# Shaping a minibinder for RsmD

The starting design is a helical minibinder of 68 residues. It rests its first two helices against RsmD, a 16S rRNA guanine methyltransferase from Actinomycetota.

Target sequence: MRYIFAKFDSVRVLTGANKSRKLLSSVSEATRPTSSRVRKSIFDILWSRVGIDEKSVLDLFAGTGSLGIEALSRGASKAWFVDQSRSAIKVVKENLLRLGVDPMRYKVVTSTYNSFLDGYQGERFDIAFLDPPYAFTNWDGLLEKVPAAIMVCETGNPIQPPSGFEKLLERKYGTTVVTLVSGSSSGI

Starting design: DFDDLADYFRYQLENFRGDGADPADDVRLLVRALRRRGVSRRRIAGVVRHLAPHFSPAERAAMRRLLA

The predicted pose of the binder on its target:
Amino acid sequence: MRYIFAKFDSVRVLTGANKSRKLLSSVSEATRPTSSRVRKSIFDILWSRVGIDEKSVLDLFAGTGSLGIEALSRGASKAWFVDQSRSAIKVVKENLLRLGVDPMRYKVVTSTYNSFLDGYQGERFDIAFLDPPYAFTNWDGLLEKVPAAIMVCETGNPIQPPSGFEKLLERKYGTTVVTLVSGSSSGI
Amino acid sequence: DFDDLADYFRYQLENFRGDGADPADDVRLLVRALRRRGVSRRRIAGVVRHLAPHFSPAERAAMRRLLA
């Protein structure tokens, strides 16, 4: 068999006891001190609008992976983490290993977002988190390529989704705007 | 046991992907994580030796440097 699955119990035994660690939250909060409030609000919105349990998620500009890891903690079935920064990806991998997350519930991809999207041949994700670098401007191109039903966009300014997409919600948190976008069917 | 550890090791390396991936770093992270959990260096070396035919030349070189 191409995959021989490590047993959950074997992995949990190897990972040892629960530790109260600030490593995940310190790293995330050191890089984005105000993101805890925004992250909480994103997941409150997702809970009320979509649900997280049993959903597949894509963290396309993962950074330290805080959004994808939070989704897994809330019952997402699978999370893909994508980032071009080797140092960011190393943090994602280290956090998943330290937390003892089931290896079957994640993939971690060191890649540019374009290379990932161009090569991705899997099923559509239920939710994608899109938090590109501050200077990023090509939102229309990004939204058209992301294979997800719901996209959570973090920006400095409001965005307008391209034709065929629907803005479900927009909320401002200080200098951050969160926009929930669906790939709308023309549907009625 | 040994088969479960070998399967875990191989599966995790397959989870770590992409054209920007660094096999040496991935092996290093995985070995460090297993050592932190009390898996002996000898057991890890045995698994790596067993799985060597399934690794790329770069992965094998990284493993050899770590476990030497």

Binder helix 1 runs past target Pro103 and along the strand from Tyr106 to Thr110. Helix 2 lies against the target helix bearing Lys90, Lys93 and Leu97. All structures and binding effects here are computed predictions, not measurements.

## 1. Gln12Thr and Arg37His

Binder Gln12 touches target Pro103 and hydrogen-bonds to Tyr106, while binder Arg37 bonds to the target backbone at Leu97 and Arg98. Is changing both a gain, a loss or neutral?

It is a predicted gain, and this mutant becomes the working design. His37 keeps the backbone bonds and adds packing against target Phe5, while Thr12 only grazes the surface. The binder shifts, bringing its Tyr8 onto Phe5 too. The added ring packing may help, though neither change is tested alone.

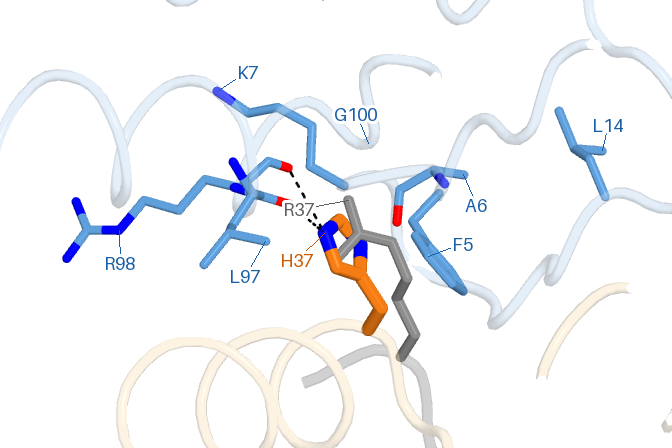
Arg37His near target Phe5, Leu97 and Arg98, with the old side chain gray, the new one orange and target residues blue. In every panel, a dashed line is a polar contact in that particular model; some don't hold up in repeat predictions, and the text doesn't count them.

## 2. Leu5Met and Phe16Arg

Binder Leu5 has no lasting contact, but Phe16 nestles against target Lys93, Leu97 and Tyr106. How do these changes alter the interaction?

The predicted interaction is greatly diminished, with no reliable placement for the binder. A charged arginine probably suits this largely nonpolar patch poorly, although Leu5Met may contribute.

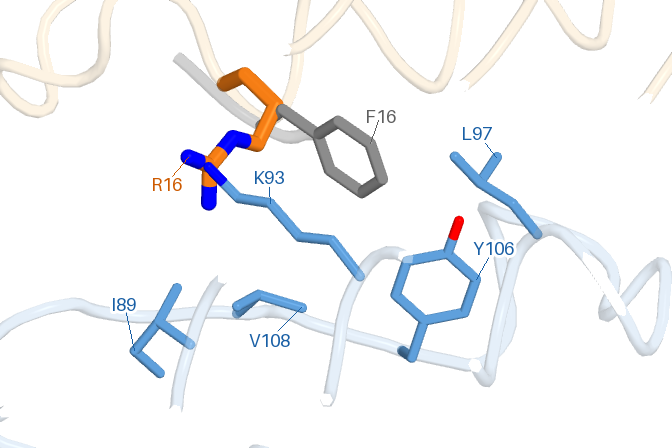
Phe16Arg laid onto the earlier pose, near target Lys93, Leu97 and Tyr106.

## 3. Asp1Ser

Asp1, at the binder's tip, has no stable partner on the target. Does serine improve binding?

No, predicted binding is about the same, and the change is dropped. Ser1 finds no partner either, which likely explains the indifference.

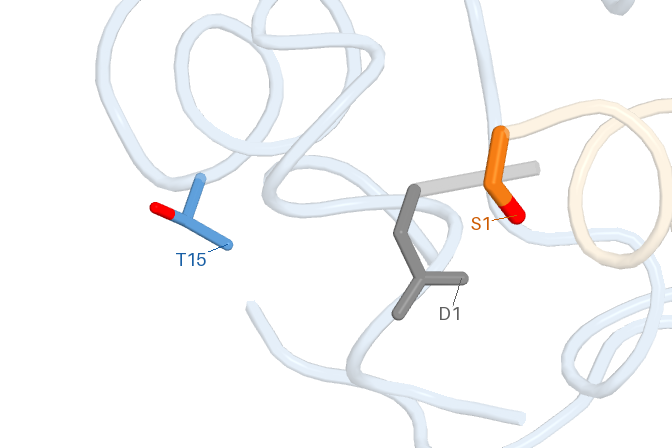
Asp1Ser with target Thr15.

## 4. Tyr11Trp, Phe16Leu, Asp25His and Val39Ile

Binder Tyr11 lies on target Pro103 and Met104, and Phe16 on target Lys93, Leu97 and Tyr106. Binder Asp25 pairs with target Lys90, and Val39 brushes target Val11. Gain, loss or neutral?

The prediction is a large loss. Trp11 gives up target Met104, Leu16 no longer reaches target Tyr106, His25 trades the salt bridge for packing, and Ile39 makes no lasting contact. The smaller side chain at 16 and the missing charge pair are both plausible causes.

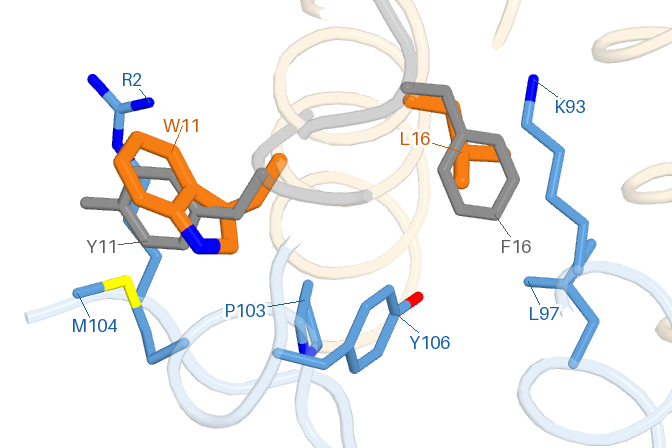
Phe16Leu and Tyr11Trp near target Lys93, Leu97, Pro103, Met104 and Tyr106.

## 5. Asn15Met, Asp19Thr, Gly20Trp and Asp26Tyr

Binder Asn15 hydrogen-bonds to the target backbone at Pro103 and Tyr106. Binder Asp19 and Gly20 skim target Thr110 and Arg86, respectively, and binder Asp26 forms a salt bridge with target Lys93. What happens to the interaction?

It is predicted to weaken sharply, and no credible complex emerges. Removing the salt bridge or crowding a glycine loop with tryptophan could each be responsible.

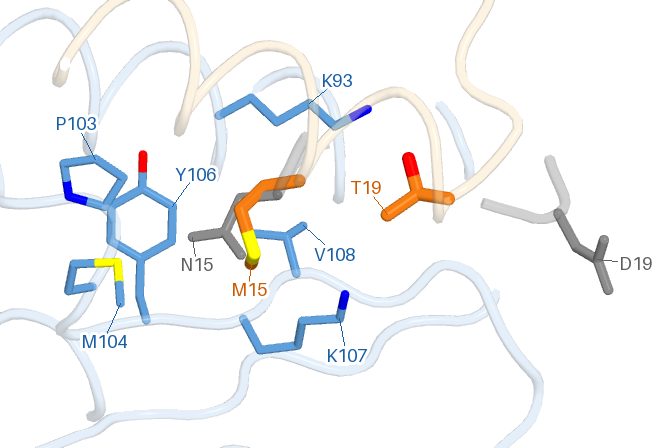
Asn15Met and Asp19Thr laid onto the earlier pose, near target Lys93, Pro103 and Tyr106.

## 6. Asp19Ser

Binder Asp19 makes only glancing contact with target Thr110. Is serine an improvement?

Yes, predicted binding improves, and Ser19 joins the working design. In a shifted pose, it hydrogen-bonds to target Lys93, rests on Val108 and bonds backbone to backbone with Thr110. A small, neutral side chain probably lets the binder settle closer to the target strand.

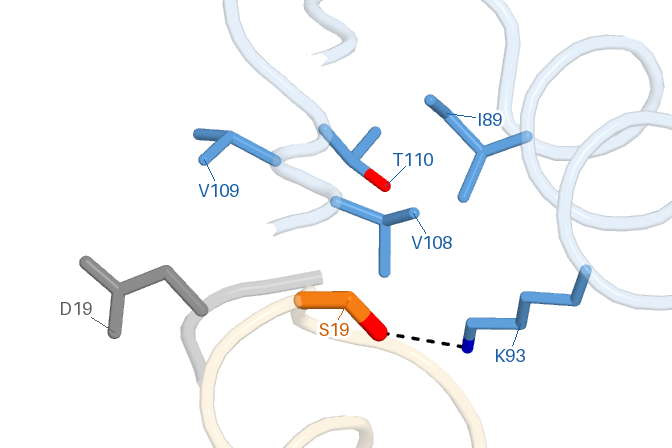
Asp19Ser near target Lys93, Val108 and Thr110, with the old binder laid onto the new pose.

## 7. Arg60Leu and Met63Ser

Both residues sit in binder helix 4, without regular target contact. Would you call this mutant a gain, a loss or neutral?

It is computed to be neutral and is not kept. The pose moves, but both new residues stay off the interface, presumably leaving them little influence.

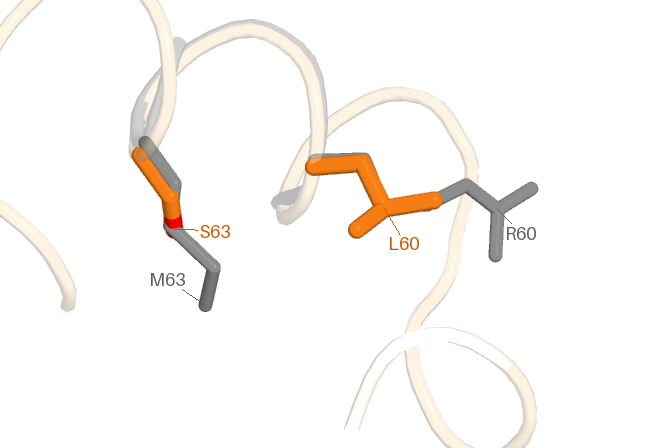
Arg60Leu and Met63Ser, with the old binder laid onto the new pose and no target residue near enough to draw.

## 8. Asp4Glu, Tyr8Glu, Asn15Lys and Phe16Asn

Along binder helix 1, Asp4 grazes target Thr15, Gly16 and Lys19, and Tyr8 leans on target Pro103. Binder Asn15 and Phe16 both meet target Tyr106, among other neighbours. How does the interaction respond?

It is much diminished in the prediction, which yields no dependable pose. Replacing two aromatic rings with polar groups likely strips away useful packing, and Lys15 may be repelled by target Lys107.

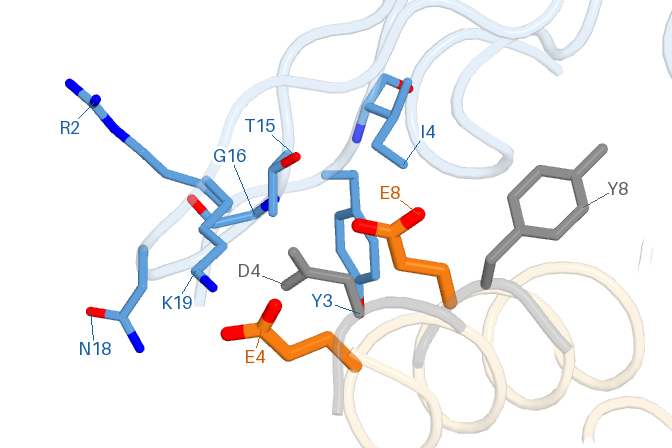
Tyr8Glu and Asp4Glu laid onto the earlier pose, near target Ile4, Thr15 and Lys19.

## 9. Asn15Trp and Ser19Thr

Binder Asn15 engages target Pro103 and Tyr106, while Ser19 engages target Lys93, Val108 and Thr110. Does this pair of changes improve binding?

No, it is a severe predicted regression, and the binder's position becomes uncertain. Both sites lie close against the target strand, so one or both may lack room for more bulk.

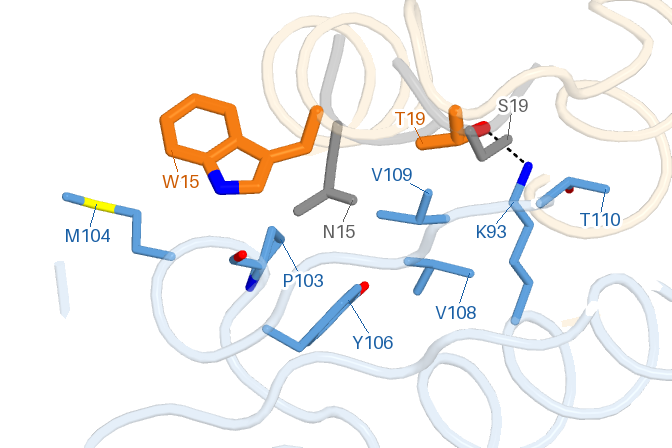
Ser19Thr and Asn15Trp near target Pro103, Tyr106, Val108 and Thr110.

## 10. Tyr11Arg

Binder Tyr11 now touches target Met1, Tyr3 and Pro103. Does arginine bring a gain, a loss or neither?

Neither, by prediction, so tyrosine stays. The binder shifts and Arg11 retains only the Pro103 contact, suggesting that the other two add little.

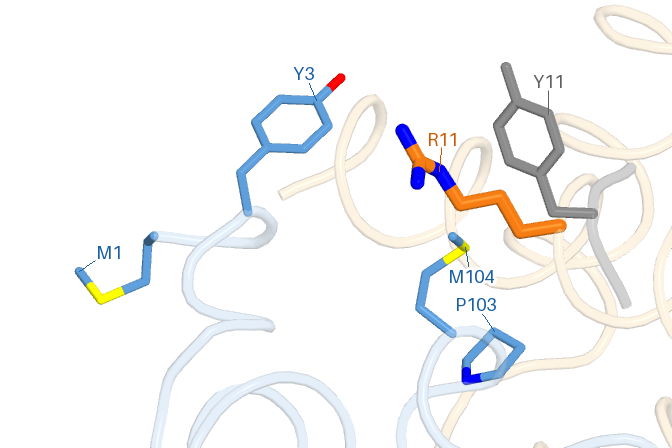
Tyr11Arg with target Met1, Tyr3, Pro103 and Met104.

## 11. Asn15Asp, Ala21Tyr, Arg36Glu and His37Ala

Binder Asn15 and His37 both bond to the target backbone, and His37 also touches target Leu24. Binder Ala21 skims target Arg86 and Lys93, while binder Arg36 has no firm contact. How is the interaction altered?

The modelled interaction is far weaker. Asp15 exchanges its backbone bonds for a salt bridge with target Lys107, and Ala37 loses its backbone bonds too. Tyr21 and Glu36 make little or no contact. The new charge pair apparently cannot make up for what is lost.

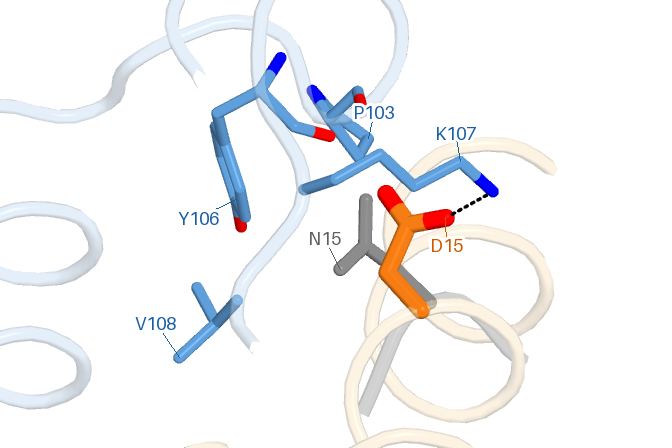
Asn15Asp with target Pro103, Tyr106, Lys107 and Val108.

## 12. Asp26Ala

Asp26, in binder helix 2, pairs its negative charge with target Lys93. Is alanine an improvement?

No, predicted binding falls steeply, leaving no trustworthy pose. This single change isolates Asp26 as important, most likely because its salt bridge holds helix 2 in place on the target.

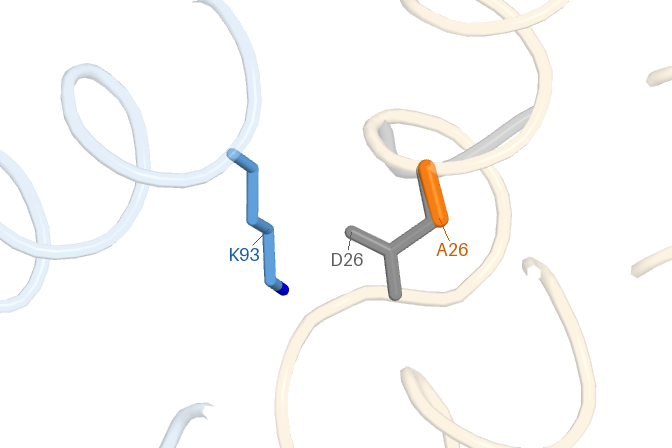
Asp26Ala laid onto the earlier pose, with target Lys93.

## 13. Asp1Ser, Asp4Ala, Asp7Arg and Asn15Val

On the binder, Asp1 is free, Asp4 grazes the target and Asp7 touches target Met1. Binder Asn15 bonds to the target backbone at Pro103 and Tyr106. Gain, loss or neutral?

It is a predicted gain, and all four changes enter the working design. Val15 packs against target Pro103 and Tyr106, Ala4 brushes target Phe5, and Ser1 and Arg7 are unengaged. A shift returns binder Tyr8 to target Phe5 but costs Ser19 one backbone bond. Compact nonpolar packing at 15 may help, though the changes at 4 and 7 could share the credit.

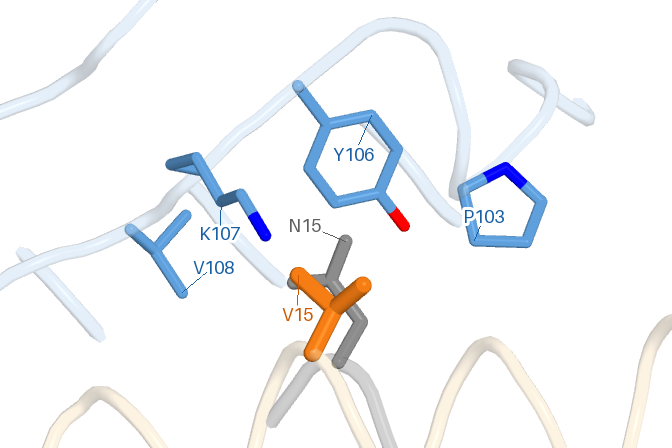
Asn15Val with target Pro103, Tyr106, Lys107 and Val108.

## 14. Tyr11Asn

Binder Tyr11 rests on target Pro103. What does asparagine do to the interaction?

It leaves the predicted interaction essentially unaltered and is not adopted. Asn11 still reaches Pro103, so this contact seems not to need a ring.

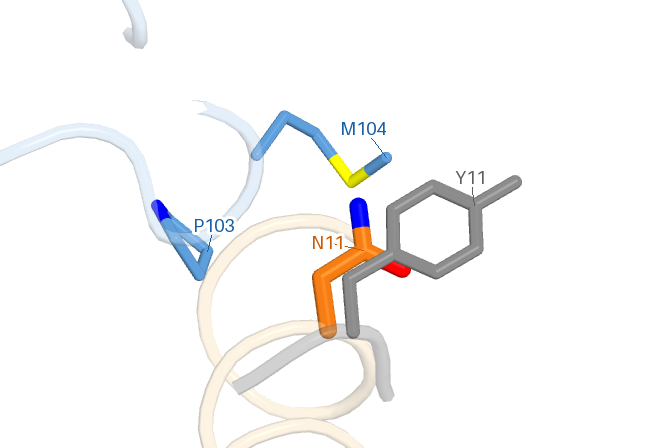
Tyr11Asn with target Pro103 and Met104.

## 15. Ala4Thr, Tyr8Phe, Tyr11Phe and Leu34Ile

Binder Ala4 and Leu34 lightly touch target Phe5. Binder Tyr8 lies against target Phe5 and Pro103, and Tyr11 against Pro103 alone. Does this mutant improve binding?

No, it is a predicted regression. Binder Phe11 keeps its contact, but Phe8 swaps target Phe5 for Leu97, and Thr4 and Ile34 disengage. Three binder positions thus lose touch with Phe5, which may explain the decline.

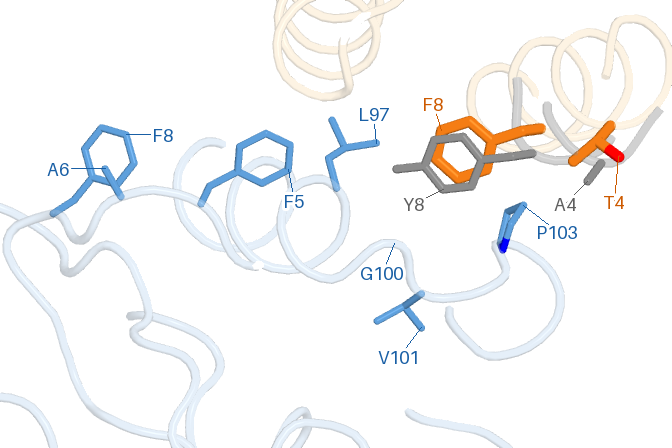
Tyr8Phe and Ala4Thr near target Phe5, Leu97 and Pro103.

## 16. Asp3Met, Tyr11Phe, Ser19Ala and Asp26Pro

Binder Asp3 is unengaged, Tyr11 touches target Pro103, and Ser19 and Asp26 both hold target Lys93. Is the result a gain, a loss or neutral?

A large loss is predicted, with no convincing bound arrangement. Lys93 loses both polar partners, a likely cause, and proline may also distort binder helix 2.

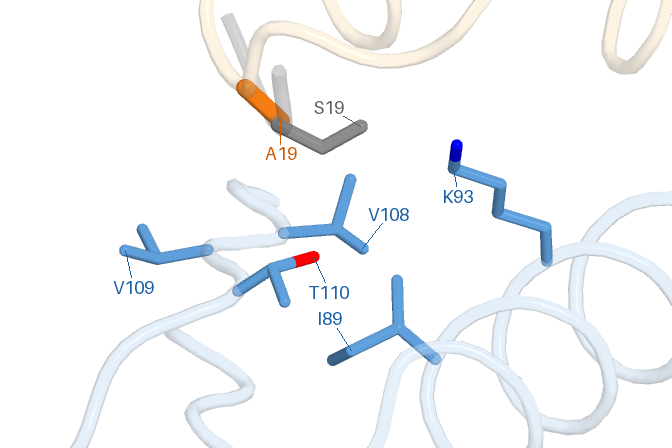
Ser19Ala laid onto the earlier pose, near target Lys93, Val108 and Thr110.

## 17. Ala21Pro, Asp26Met, Leu34Glu and Arg36Met

Binder Ala21 skims target Lys93, the salt-bridge partner of Asp26. Binder Leu34 grazes target Phe5, and Arg36 sits near the like-charged target Arg98. How does the interaction change?

It is predicted to diminish greatly, and the binder cannot be placed with confidence. Losing Asp26 could be enough, as the alanine mutant suggests, though the other changes may add to the damage.

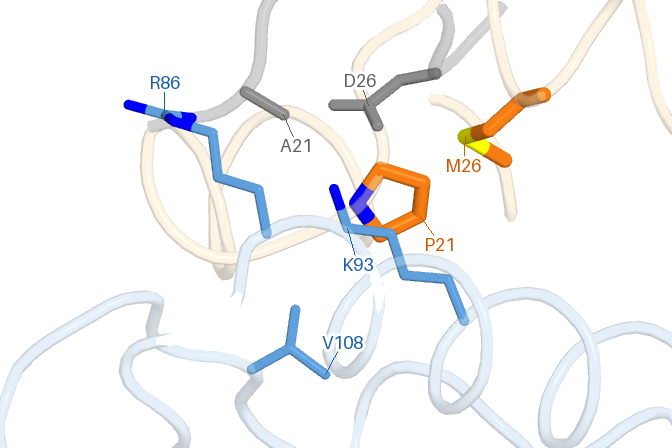
Ala21Pro and Asp26Met laid onto the earlier pose, with target Arg86, Lys93 and Val108.

## What this target wants

The best design is mutant 13, which carries Asp1Ser, Asp4Ala, Asp7Arg, Gln12Thr, Asn15Val, Asp19Ser and Arg37His. Its interface is confidently modelled, and its predicted binding is far better than the start's.

Final design: SFDALARYFRYTLEVFRGSGADPADDVRLLVRALRRHGVSRRRIAGVVRHLAPHFSPAERAAMRRLLA

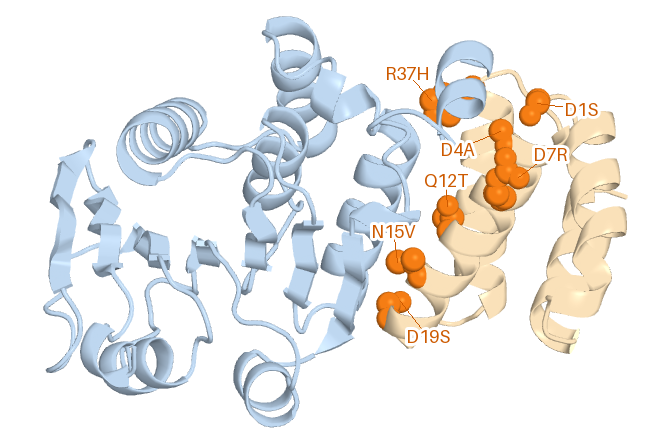
The final complex, with the target pale blue, the binder pale orange and side chains that differ from the start as orange spheres.

The predictions favor a binder that surrounds target Lys93, with aspartate at position 26 for a salt bridge and a small serine at 19 that also meets the target strand. Single changes support both choices.

Combined changes point, less directly, to phenylalanine at 16 against target Leu97 and Tyr106, and a compact valine at 15 beside target Pro103. They also favor tyrosine at 8 and histidine at 37 around target Phe5, with the histidine bonding to the target backbone. Binder Thr12, Leu29 and Ala33 complete the packing. Position 11 accepts quite different side chains, and the changes tried at 1, 60 and 63 matter little.

The predictions argue against removing the charge at 26, replacing the ring at 16, putting bulky residues along the target strand, or giving up contact with target Phe5.